# An antibody Fv against a DUF4097 protein

The starting design is an antibody Fv set against a DUF4097 domain-containing protein from Oceanobacillus iheyensis.

Target sequence: MTFDDVVGNITGKTKAGQITFANDHIDQSIQLETGHGKIVLETEQNPANAEFDVQTGSGKIDILGQYTGNTVIGNGENLIKLKTGAGSITIY

Starting design: VH: EVKLVESGGGLVKLGGSLKLSCAASGFTFEDYRMSWVRQTPEKRLELVAAIIHDDGYTYYPDTVKGLFTISRDNAKNTLYLQMSRLKSEDTALYYCTRYSGGEQNVPGLLYWGQGTSVTVSS VL: DIVLTQSTSSLSASLGDRVTITCRASQDIYNYLSWYQQRPDGTVKLLIYYASKLQSGVPSRFSGSGSGTDYSLTITNLEQEDIATYFCQQQYNPKKITFGGGTKLEIK

Predicted starting complex, target first:
């Protein structure tokens, strides 16, 4: 499942497989869930205002090389909710 | 104690190739995003490559894209930089760096090695 | 690319002085600015992150301030060990991080 240069609020759910989102910035609401597989968000800019809610059953969390868990940046306006049962979650 | 030790620098001819190594210790190497930063003779600092813990995800500035390749061997706790078609502007001190990894929610390049020198000559 | 300008390339001060080093960004970087110390032996240390947060183990005489495009590093009660070159760095663009040109601090 791949989202490329999509604007507006994004939701996606799959039972298995990788979810990939790519945009110049992540100043929008994003909710992505897979049962098994990686979630990868690719961005050119750090968020100015975001709340990360990131959870994996087994795997590593790497949010821009800076965070590994839930965090609030700026006013937290945009919810970035990422969940996988097994696999890594990466924002790079 | 986090330790990063670069090696493999030296004198190389224009158009030549060189592979740098960074031996890492004091942390779980595979968990951390790593990068190479160079300091030019003019003392300017520049990112030249970064790699996340997943081997499918690397990034480079346009100046070295297609010429340098960052890689890692997690079993050997070693980061590499393969440099090709070297130009005079690639002469620099090359630092191995580690991102914070979120241990303290610290954005930035938290640990730096001592650097290995690369000189590209005619 | 985001350009960081440290308008002062070299600075001389006396022990005990207070100095301020500035960094201007070509666009808003939303406090994604770090300060690094490079000692004469080449060792590099993170001092300040997210514009104003003091890294663990860094003396409290170091502080960072600013927002938007204008940022500064302040060092109070200068000590001999503060002889170094200081670089600002932005990671608002995490794949295209850039550094300022550096400010060399000397004790006269």

All structures here are computed, and every effect on binding is judged from those models, not measured. Numbering is sequential along each chain. Binder residues are marked heavy or light, and all others belong to the target.

Heavy CDR-H1 and CDR-H2 form salt bridges with target Lys38, Lys60 and Asp62, while CDR-H3 follows the loop from Gly65 to Tyr67. The light chain covers the stretch from Glu42 to Ala48, and both chains touch target Tyr92. Each candidate is made from, and compared with, the baseline, meaning the best design so far.

## Around Lys60 and the neighboring loops

Heavy Glu30 pairs with Lys60, heavy Arg33 pairs with Asp62, and light Tyr32 hydrogen-bonds to the Pro47 backbone. Would heavy p.Glu30Ile/p.Arg33Thr with light p.Tyr32Phe give a better binder? No, the prediction is a worse one. Both salt bridges and the Pro47 bond disappear, although heavy Thr33 hydrogen-bonds to Asp62 and light Phe32 rests against Asn46 and Ile73. Any of these losses could be responsible.

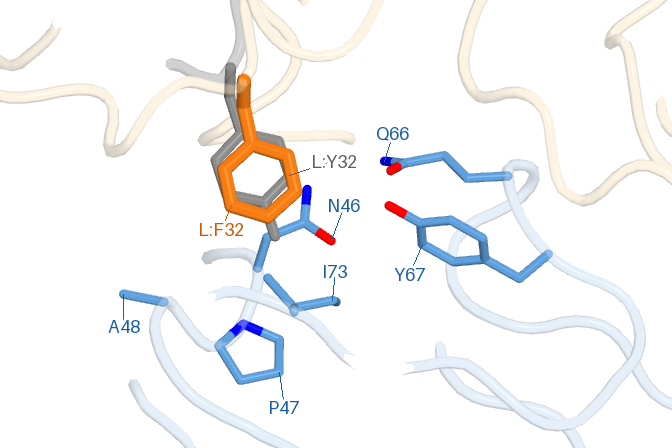
Light p.Tyr32Phe near Asn46, Pro47 and Ile73, with the old side chain gray, the new one orange and target residues blue. Throughout, dashed lines are the polar contacts of just the one model drawn; a bond that most other predictions lack is treated as absent in the text.

Heavy Ser100 only grazes Gly65 and Gln66. In which direction does heavy p.Ser100Tyr push predicted binding? Downward. The ring hardly reaches Gly65. Elsewhere, heavy Asn105 gains a hydrogen bond to the Thr68 backbone and light Pro94 leaves Leu64. The added bulk may shift the fit while offering little contact of its own.

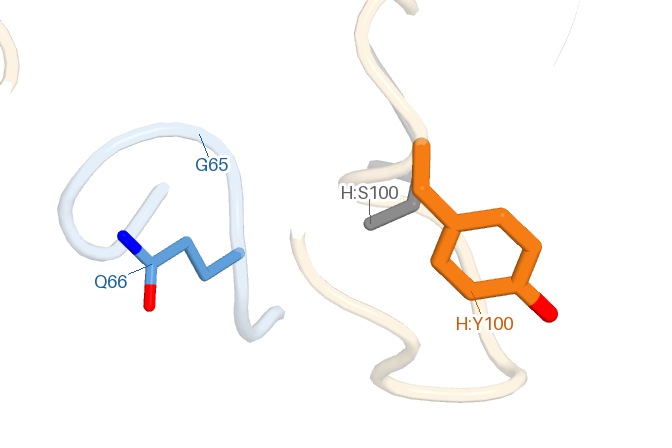
Heavy p.Ser100Tyr beside Gly65 and Gln66.

## CDR-L3 and the heavy-chain loops

Light Pro94 lies against Gln45, Asn46 and Leu64. Is it true that light p.Pro94His binds about as well as the baseline? True, the two are predicted to be about equal. The histidine hydrogen-bonds to the backbones of Thr43 and Glu44 and touches Leu64 and target Tyr92. Heavy-chain packing on Lys60 and Gly65 is lost, perhaps cancelling the gain, and the substitution is not kept.

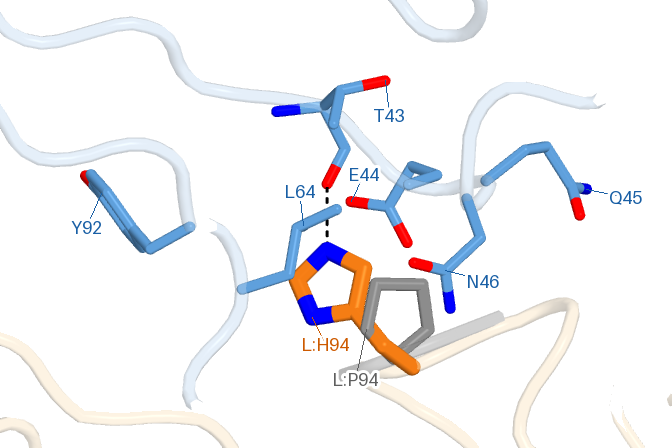
Light p.Pro94His among target Thr43, Glu44, Leu64 and Tyr92.

Light Lys95 forms a salt bridge with Glu42 and leans on target Tyr92. With light p.Lys95Trp, would the binder be poorer? Yes, it is predicted to be far poorer. No reliable placement on the target emerges. Tryptophan cannot supply a positive charge beside Glu42 and Glu44, which is a likely cause.

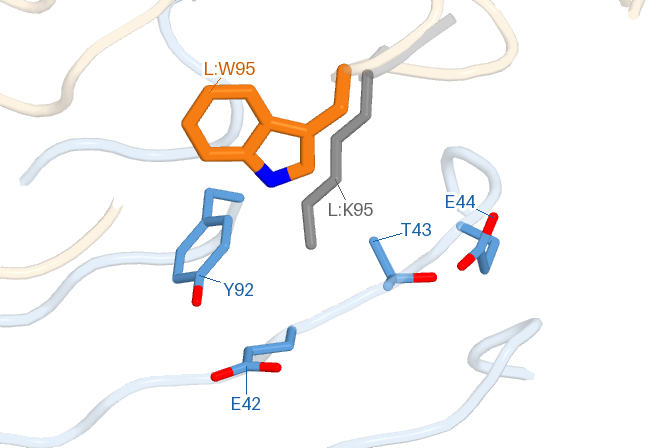
Light p.Lys95Trp near target Glu42, Glu44 and Tyr92.

Heavy Glu30 and heavy Asp54 pair with Lys60 and Lys38 respectively, while light Lys96 has no lasting target contact. Would heavy p.Glu30Trp/p.Asp54Gln with light p.Lys96Tyr improve the binder? No, predicted binding is much worse. The modelled complex is too uncertain to show contacts. Three charges go at once, so no single substitution can be blamed.

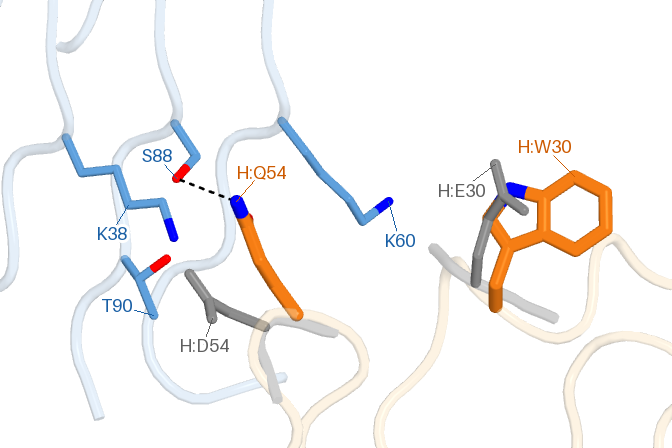
Heavy p.Glu30Trp/p.Asp54Gln with Lys38, Lys60, Ser88 and Thr90.

Which way does binding move with light p.Lys96Ile alone, replacing that same loosely engaged lysine? Sharply downward in the prediction, with no dependable binding arrangement. Direct contacts do not explain this. The lysine may support the shape of CDR-L3 or offer a favorable charge near Glu44.

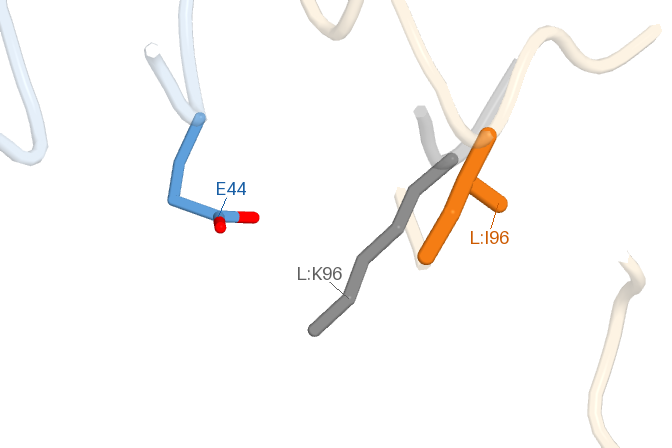
Light p.Lys96Ile near Glu44.

Heavy Ile52 sits at the fringe of target Asp62, Thr90 and Tyr92, and heavy Ser100 at the fringe of Gly65 and Gln66. Does heavy p.Ile52Lys/p.Ser100Tyr roughly match the baseline? No, it is predicted to bind far worse, and its position on the target is unresolved. The tyrosine alone costs less, which suggests that the lysine adds harm, perhaps by putting a charge in a confined space.

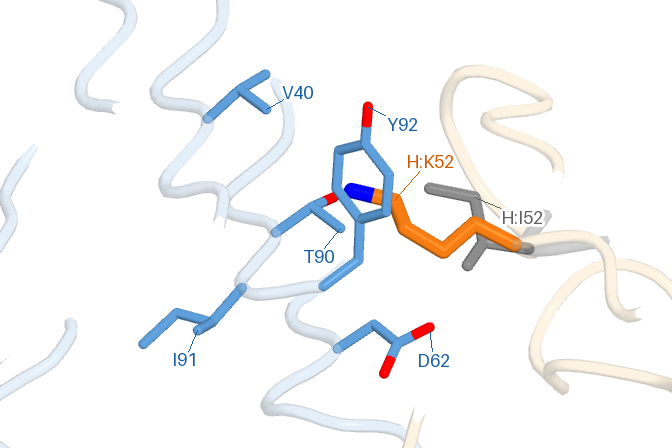
Heavy p.Ile52Lys, laid onto the earlier design's pose, near target Asp62, Thr90 and Tyr92.

Suppose heavy p.Ser100Arg replaces the small serine that skims Gly65 and Gln66. Would binding suffer? Yes, severely, according to the prediction, which yields no trustworthy complex. Since tyrosine and arginine both do worse here, the loop probably needs a small residue at this position.

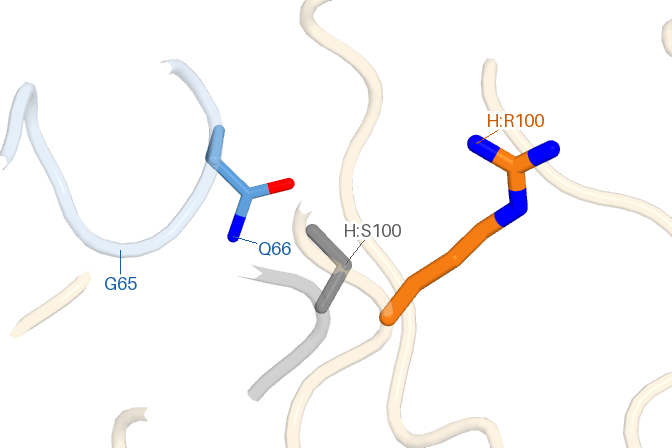
Heavy p.Ser100Arg beside Gly65 and Gln66.

## The Asp62 patch and CDR-L1

Heavy Arg33 pairs with Asp62, touches Leu64 and Gly65, and bonds to the Ile91 backbone. Heavy Pro107 rests on Gln66, and light Tyr92 packs and hydrogen-bonds along Gln45 and Asn46. Would heavy p.Arg33Trp/p.Pro107Phe with light p.Tyr92Phe make a better binder? Yes, it is predicted to, and this candidate becomes the baseline.

Heavy Trp33 hydrogen-bonds to Asp62 and spreads over target Leu64, Gly65 and Tyr92. Heavy Phe107 meets Tyr67, while light Phe92 gives up the Gln45 hydrogen bond but keeps its other contacts. An indole, with one hydrogen-bond donor on a broad nonpolar ring, plausibly suits the mixed surface around Asp62, though the gain belongs to the three substitutions together.

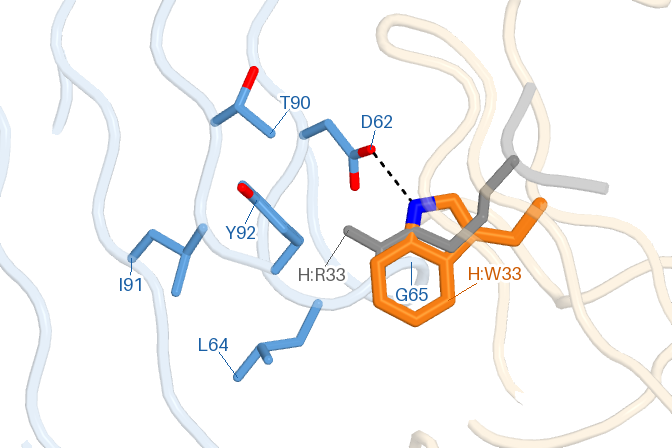
Heavy p.Arg33Trp among target Asp62, Leu64, Gly65 and Tyr92.

Light Tyr32 lies on Asn46 and bonds to the Pro47 backbone. Is light p.Tyr32Trp about equal to the new baseline? Yes, predicted binding is similar, so the tyrosine stays. Tryptophan keeps both contacts and also reaches Ile73. Its ring NH can probably stand in for the tyrosine hydroxyl.

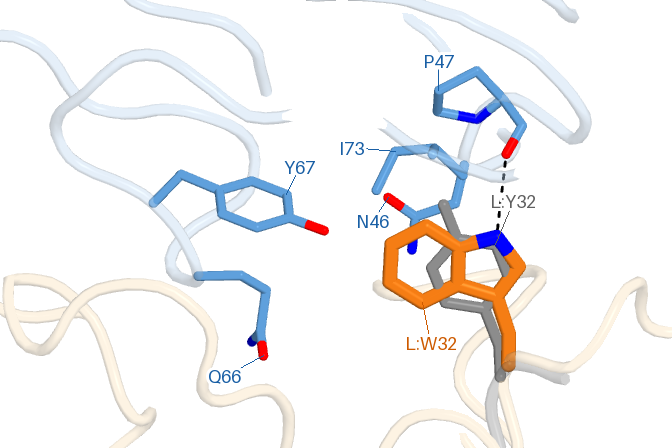
Light p.Tyr32Trp with Asn46, Pro47 and Ile73.

Light Tyr30 covers Ala48. Where does light p.Tyr30Leu take predicted binding? Nowhere, and the baseline stands. Leucine covers Ala48 too, suggesting that this small nonpolar contact needs no ring. Elsewhere, light Lys96 gains a salt bridge with Glu44, while light-chain contacts with Gly74 and Asn46 are lost.

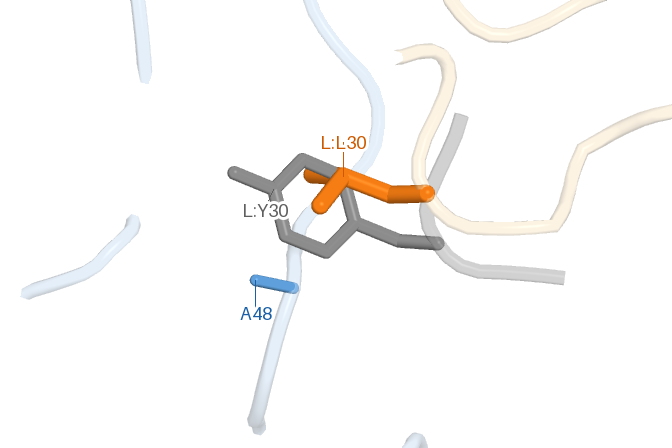
Light p.Tyr30Leu against Ala48.

## Along Glu44, Gln45 and Gln66

In this baseline, light Lys95 pairs with Glu44, bonds to the backbones of target Thr43 and Tyr92, and lies against that tyrosine. Would light p.Lys95Met weaken the binder? Yes, greatly, in the prediction, and no convincing complex forms. Methionine is similarly long and flexible but uncharged. Taken with the tryptophan result, this points to the lysine's charged tip as the feature that matters.

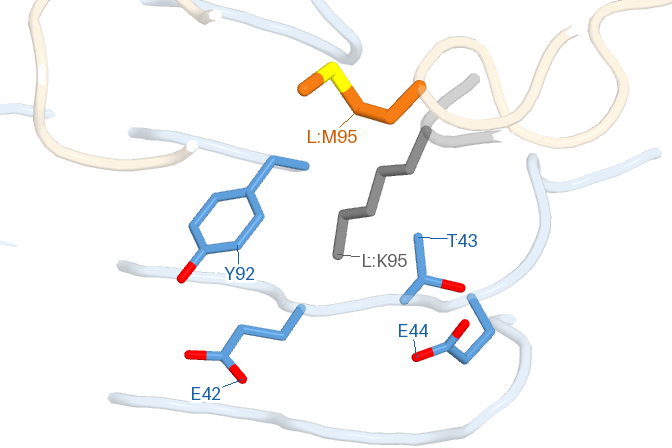
Light p.Lys95Met near target Glu42, Thr43, Glu44 and Tyr92.

Light Asn93 makes only glancing contact with Glu44. Would light p.Asn93Leu yield a better binder? Yes, predicted binding improves, and the substitution joins the baseline. Leucine settles against Gln45, probably turning an underused position into useful packing surface.

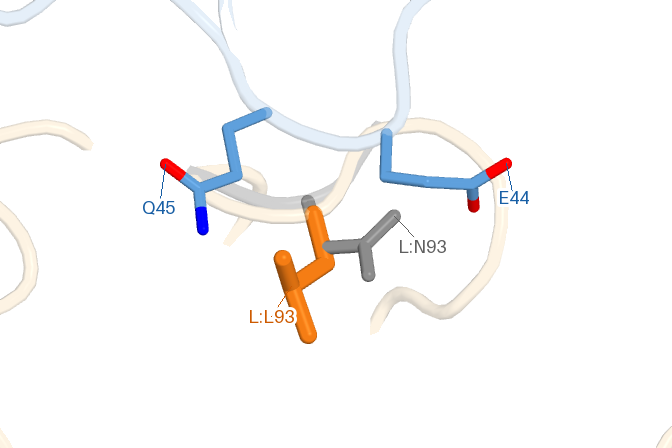
Light p.Asn93Leu beside Glu44 and Gln45.

Heavy Phe29 has no persistent target contact, whereas heavy Phe107 now lies against Gln66 and Tyr67. In which direction does heavy p.Phe29Ile/p.Phe107Pro push binding? Upward in the prediction, and both substitutions are carried forward. Heavy Ile29 also stays off the target, the restored proline only brushes it, and Gln66 loses hydrogen bonds to heavy Ser100 and light Gln91. The contacts do not explain the gain, which might come from the shape of either loop.

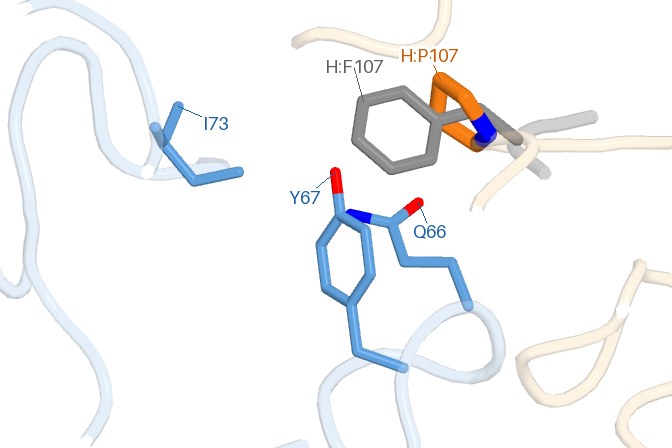
Heavy p.Phe107Pro near Gln66, Tyr67 and Ile73.

## Facing Pro47, Asp62 and Gly65

Light Tyr32 spans Asn46 and Pro47 and bonds to the latter's backbone. Is it true that light p.Tyr32Asn leaves binding about the same? False, it is predicted to bind worse. Asparagine touches and hydrogen-bonds to Asn46 but misses Pro47, and light Pro94 shifts from Gln45 and Asn46 to Leu64. Given that tryptophan is tolerated, the site seems to favor a ring with a donor that reaches Pro47.

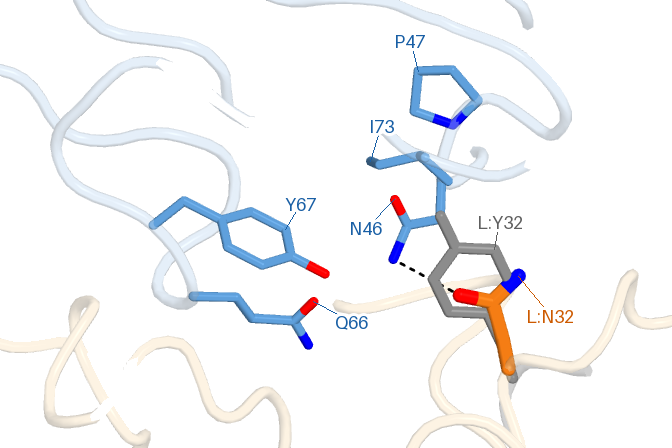
Light p.Tyr32Asn with Asn46, Pro47 and Ile73.

Heavy Trp33 bonds to Asp62 and covers target Leu64, Gly65 and Tyr92. With heavy p.Trp33Asn, would the binder be poorer? Yes, it is expected to be far poorer. Asparagine keeps the Asp62 bond but loses the packing, and the CDR-H3 backbone loses its hydrogen bonds to Gly65 and Gln66. The large ring probably both covers this patch and helps seat the neighboring loop.

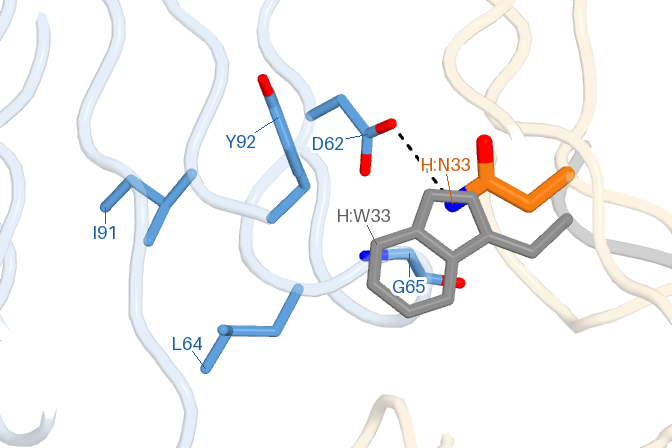
Heavy p.Trp33Asn among target Asp62, Leu64, Gly65 and Tyr92.

While heavy Trp33 covers that patch, heavy Asp54 now just grazes Thr90, and light Phe92 lies along Gln45 and Asn46. Would heavy p.Trp33Arg/p.Asp54Thr with light p.Phe92Met beat the baseline? No, computed binding is far worse. Arginine restores the Asp62 salt bridge, threonine bonds to Thr90 and touches Lys60 and Ser88, and methionine keeps the phenylalanine's contacts. Yet the same CDR-H3 backbone bonds vanish. This echo of the asparagine result implicates the loss of tryptophan, though the other substitutions may contribute.

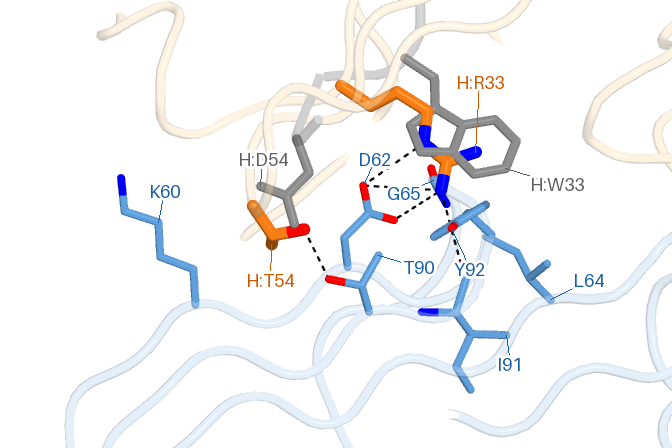
Heavy p.Trp33Arg/p.Asp54Thr near Lys60, Asp62, Gly65 and Thr90.

Heavy Gly101 bonds backbone to backbone with Gly65, light Tyr30 covers Ala48, and light Tyr32 holds Asn46 and Pro47. Which way does heavy p.Gly101Glu with light p.Tyr30Asn/p.Tyr32Asp move predicted binding? Steeply downward. The glutamate keeps the backbone bond and adds packing, but brings its negative charge close to Asp62. Light Asn30 scarcely reaches Ala48, and light Asp32 bonds to Asn46 while losing Pro47. Repulsion and lost light-chain contacts may both count.

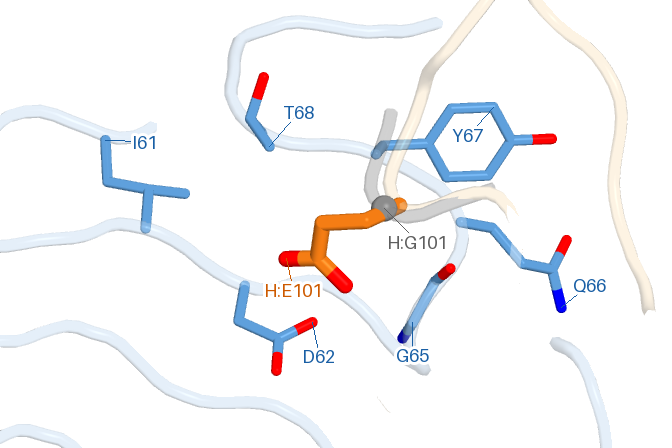
Heavy p.Gly101Glu near Asp62, Gly65 and Thr68.

## The whole interface

The best design overall carries heavy p.Phe29Ile/p.Arg33Trp and light p.Tyr92Phe/p.Asn93Leu, with heavy position 107 back at its original proline. It is predicted to bind far better than the starting design, and its interface is modelled with confidence.

Final design: VH: EVKLVESGGGLVKLGGSLKLSCAASGFTIEDYWMSWVRQTPEKRLELVAAIIHDDGYTYYPDTVKGLFTISRDNAKNTLYLQMSRLKSEDTALYYCTRYSGGEQNVPGLLYWGQGTSVTVSS VL: DIVLTQSTSSLSASLGDRVTITCRASQDIYNYLSWYQQRPDGTVKLLIYYASKLQSGVPSRFSGSGSGTDYSLTITNLEQEDIATYFCQQQFLPKKITFGGGTKLEIK

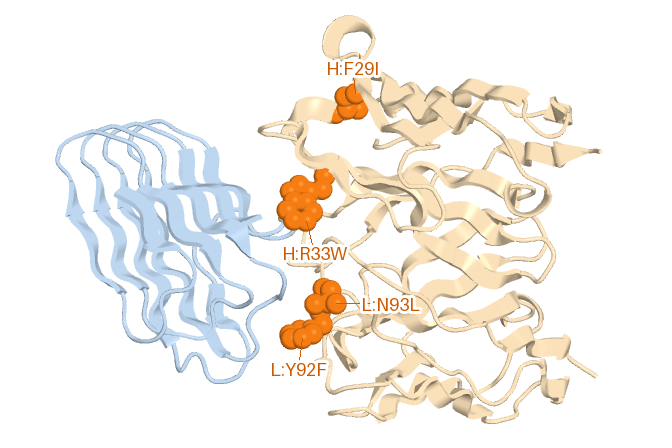
The final complex, with the target pale blue, the binder pale orange and side chains that differ from the start as orange spheres.

On the heavy chain, the predictions favor tryptophan at position 33, where it hydrogen-bonds to Asp62 while covering target Leu64, Gly65 and Tyr92. Next to it, heavy Gly101, Gly102 and Gly108 hold the target's Gly65 and Gln66 through their backbones, and heavy position 100 does best as a small serine. Heavy Asp31 supplies a negative partner for Lys60.

On the light chain, they favor lysines at positions 95 and 96 facing the acidic stretch around Glu44, and a hydrogen-bonding aromatic at position 32 for Asn46 and Pro47. Leucine at light 93 adds packing on Gln45 alongside light Phe92. There is more freedom at light 30, which accepts leucine, and light 94, which accepts histidine.

The predictions argue against removing either CDR-L3 lysine, enlarging heavy Ser100, or shrinking heavy Trp33 or light Tyr32 to a small polar residue. A lysine at heavy 52 and an acid at heavy 101 also look unfavorable, although each appears only in combination with other substitutions.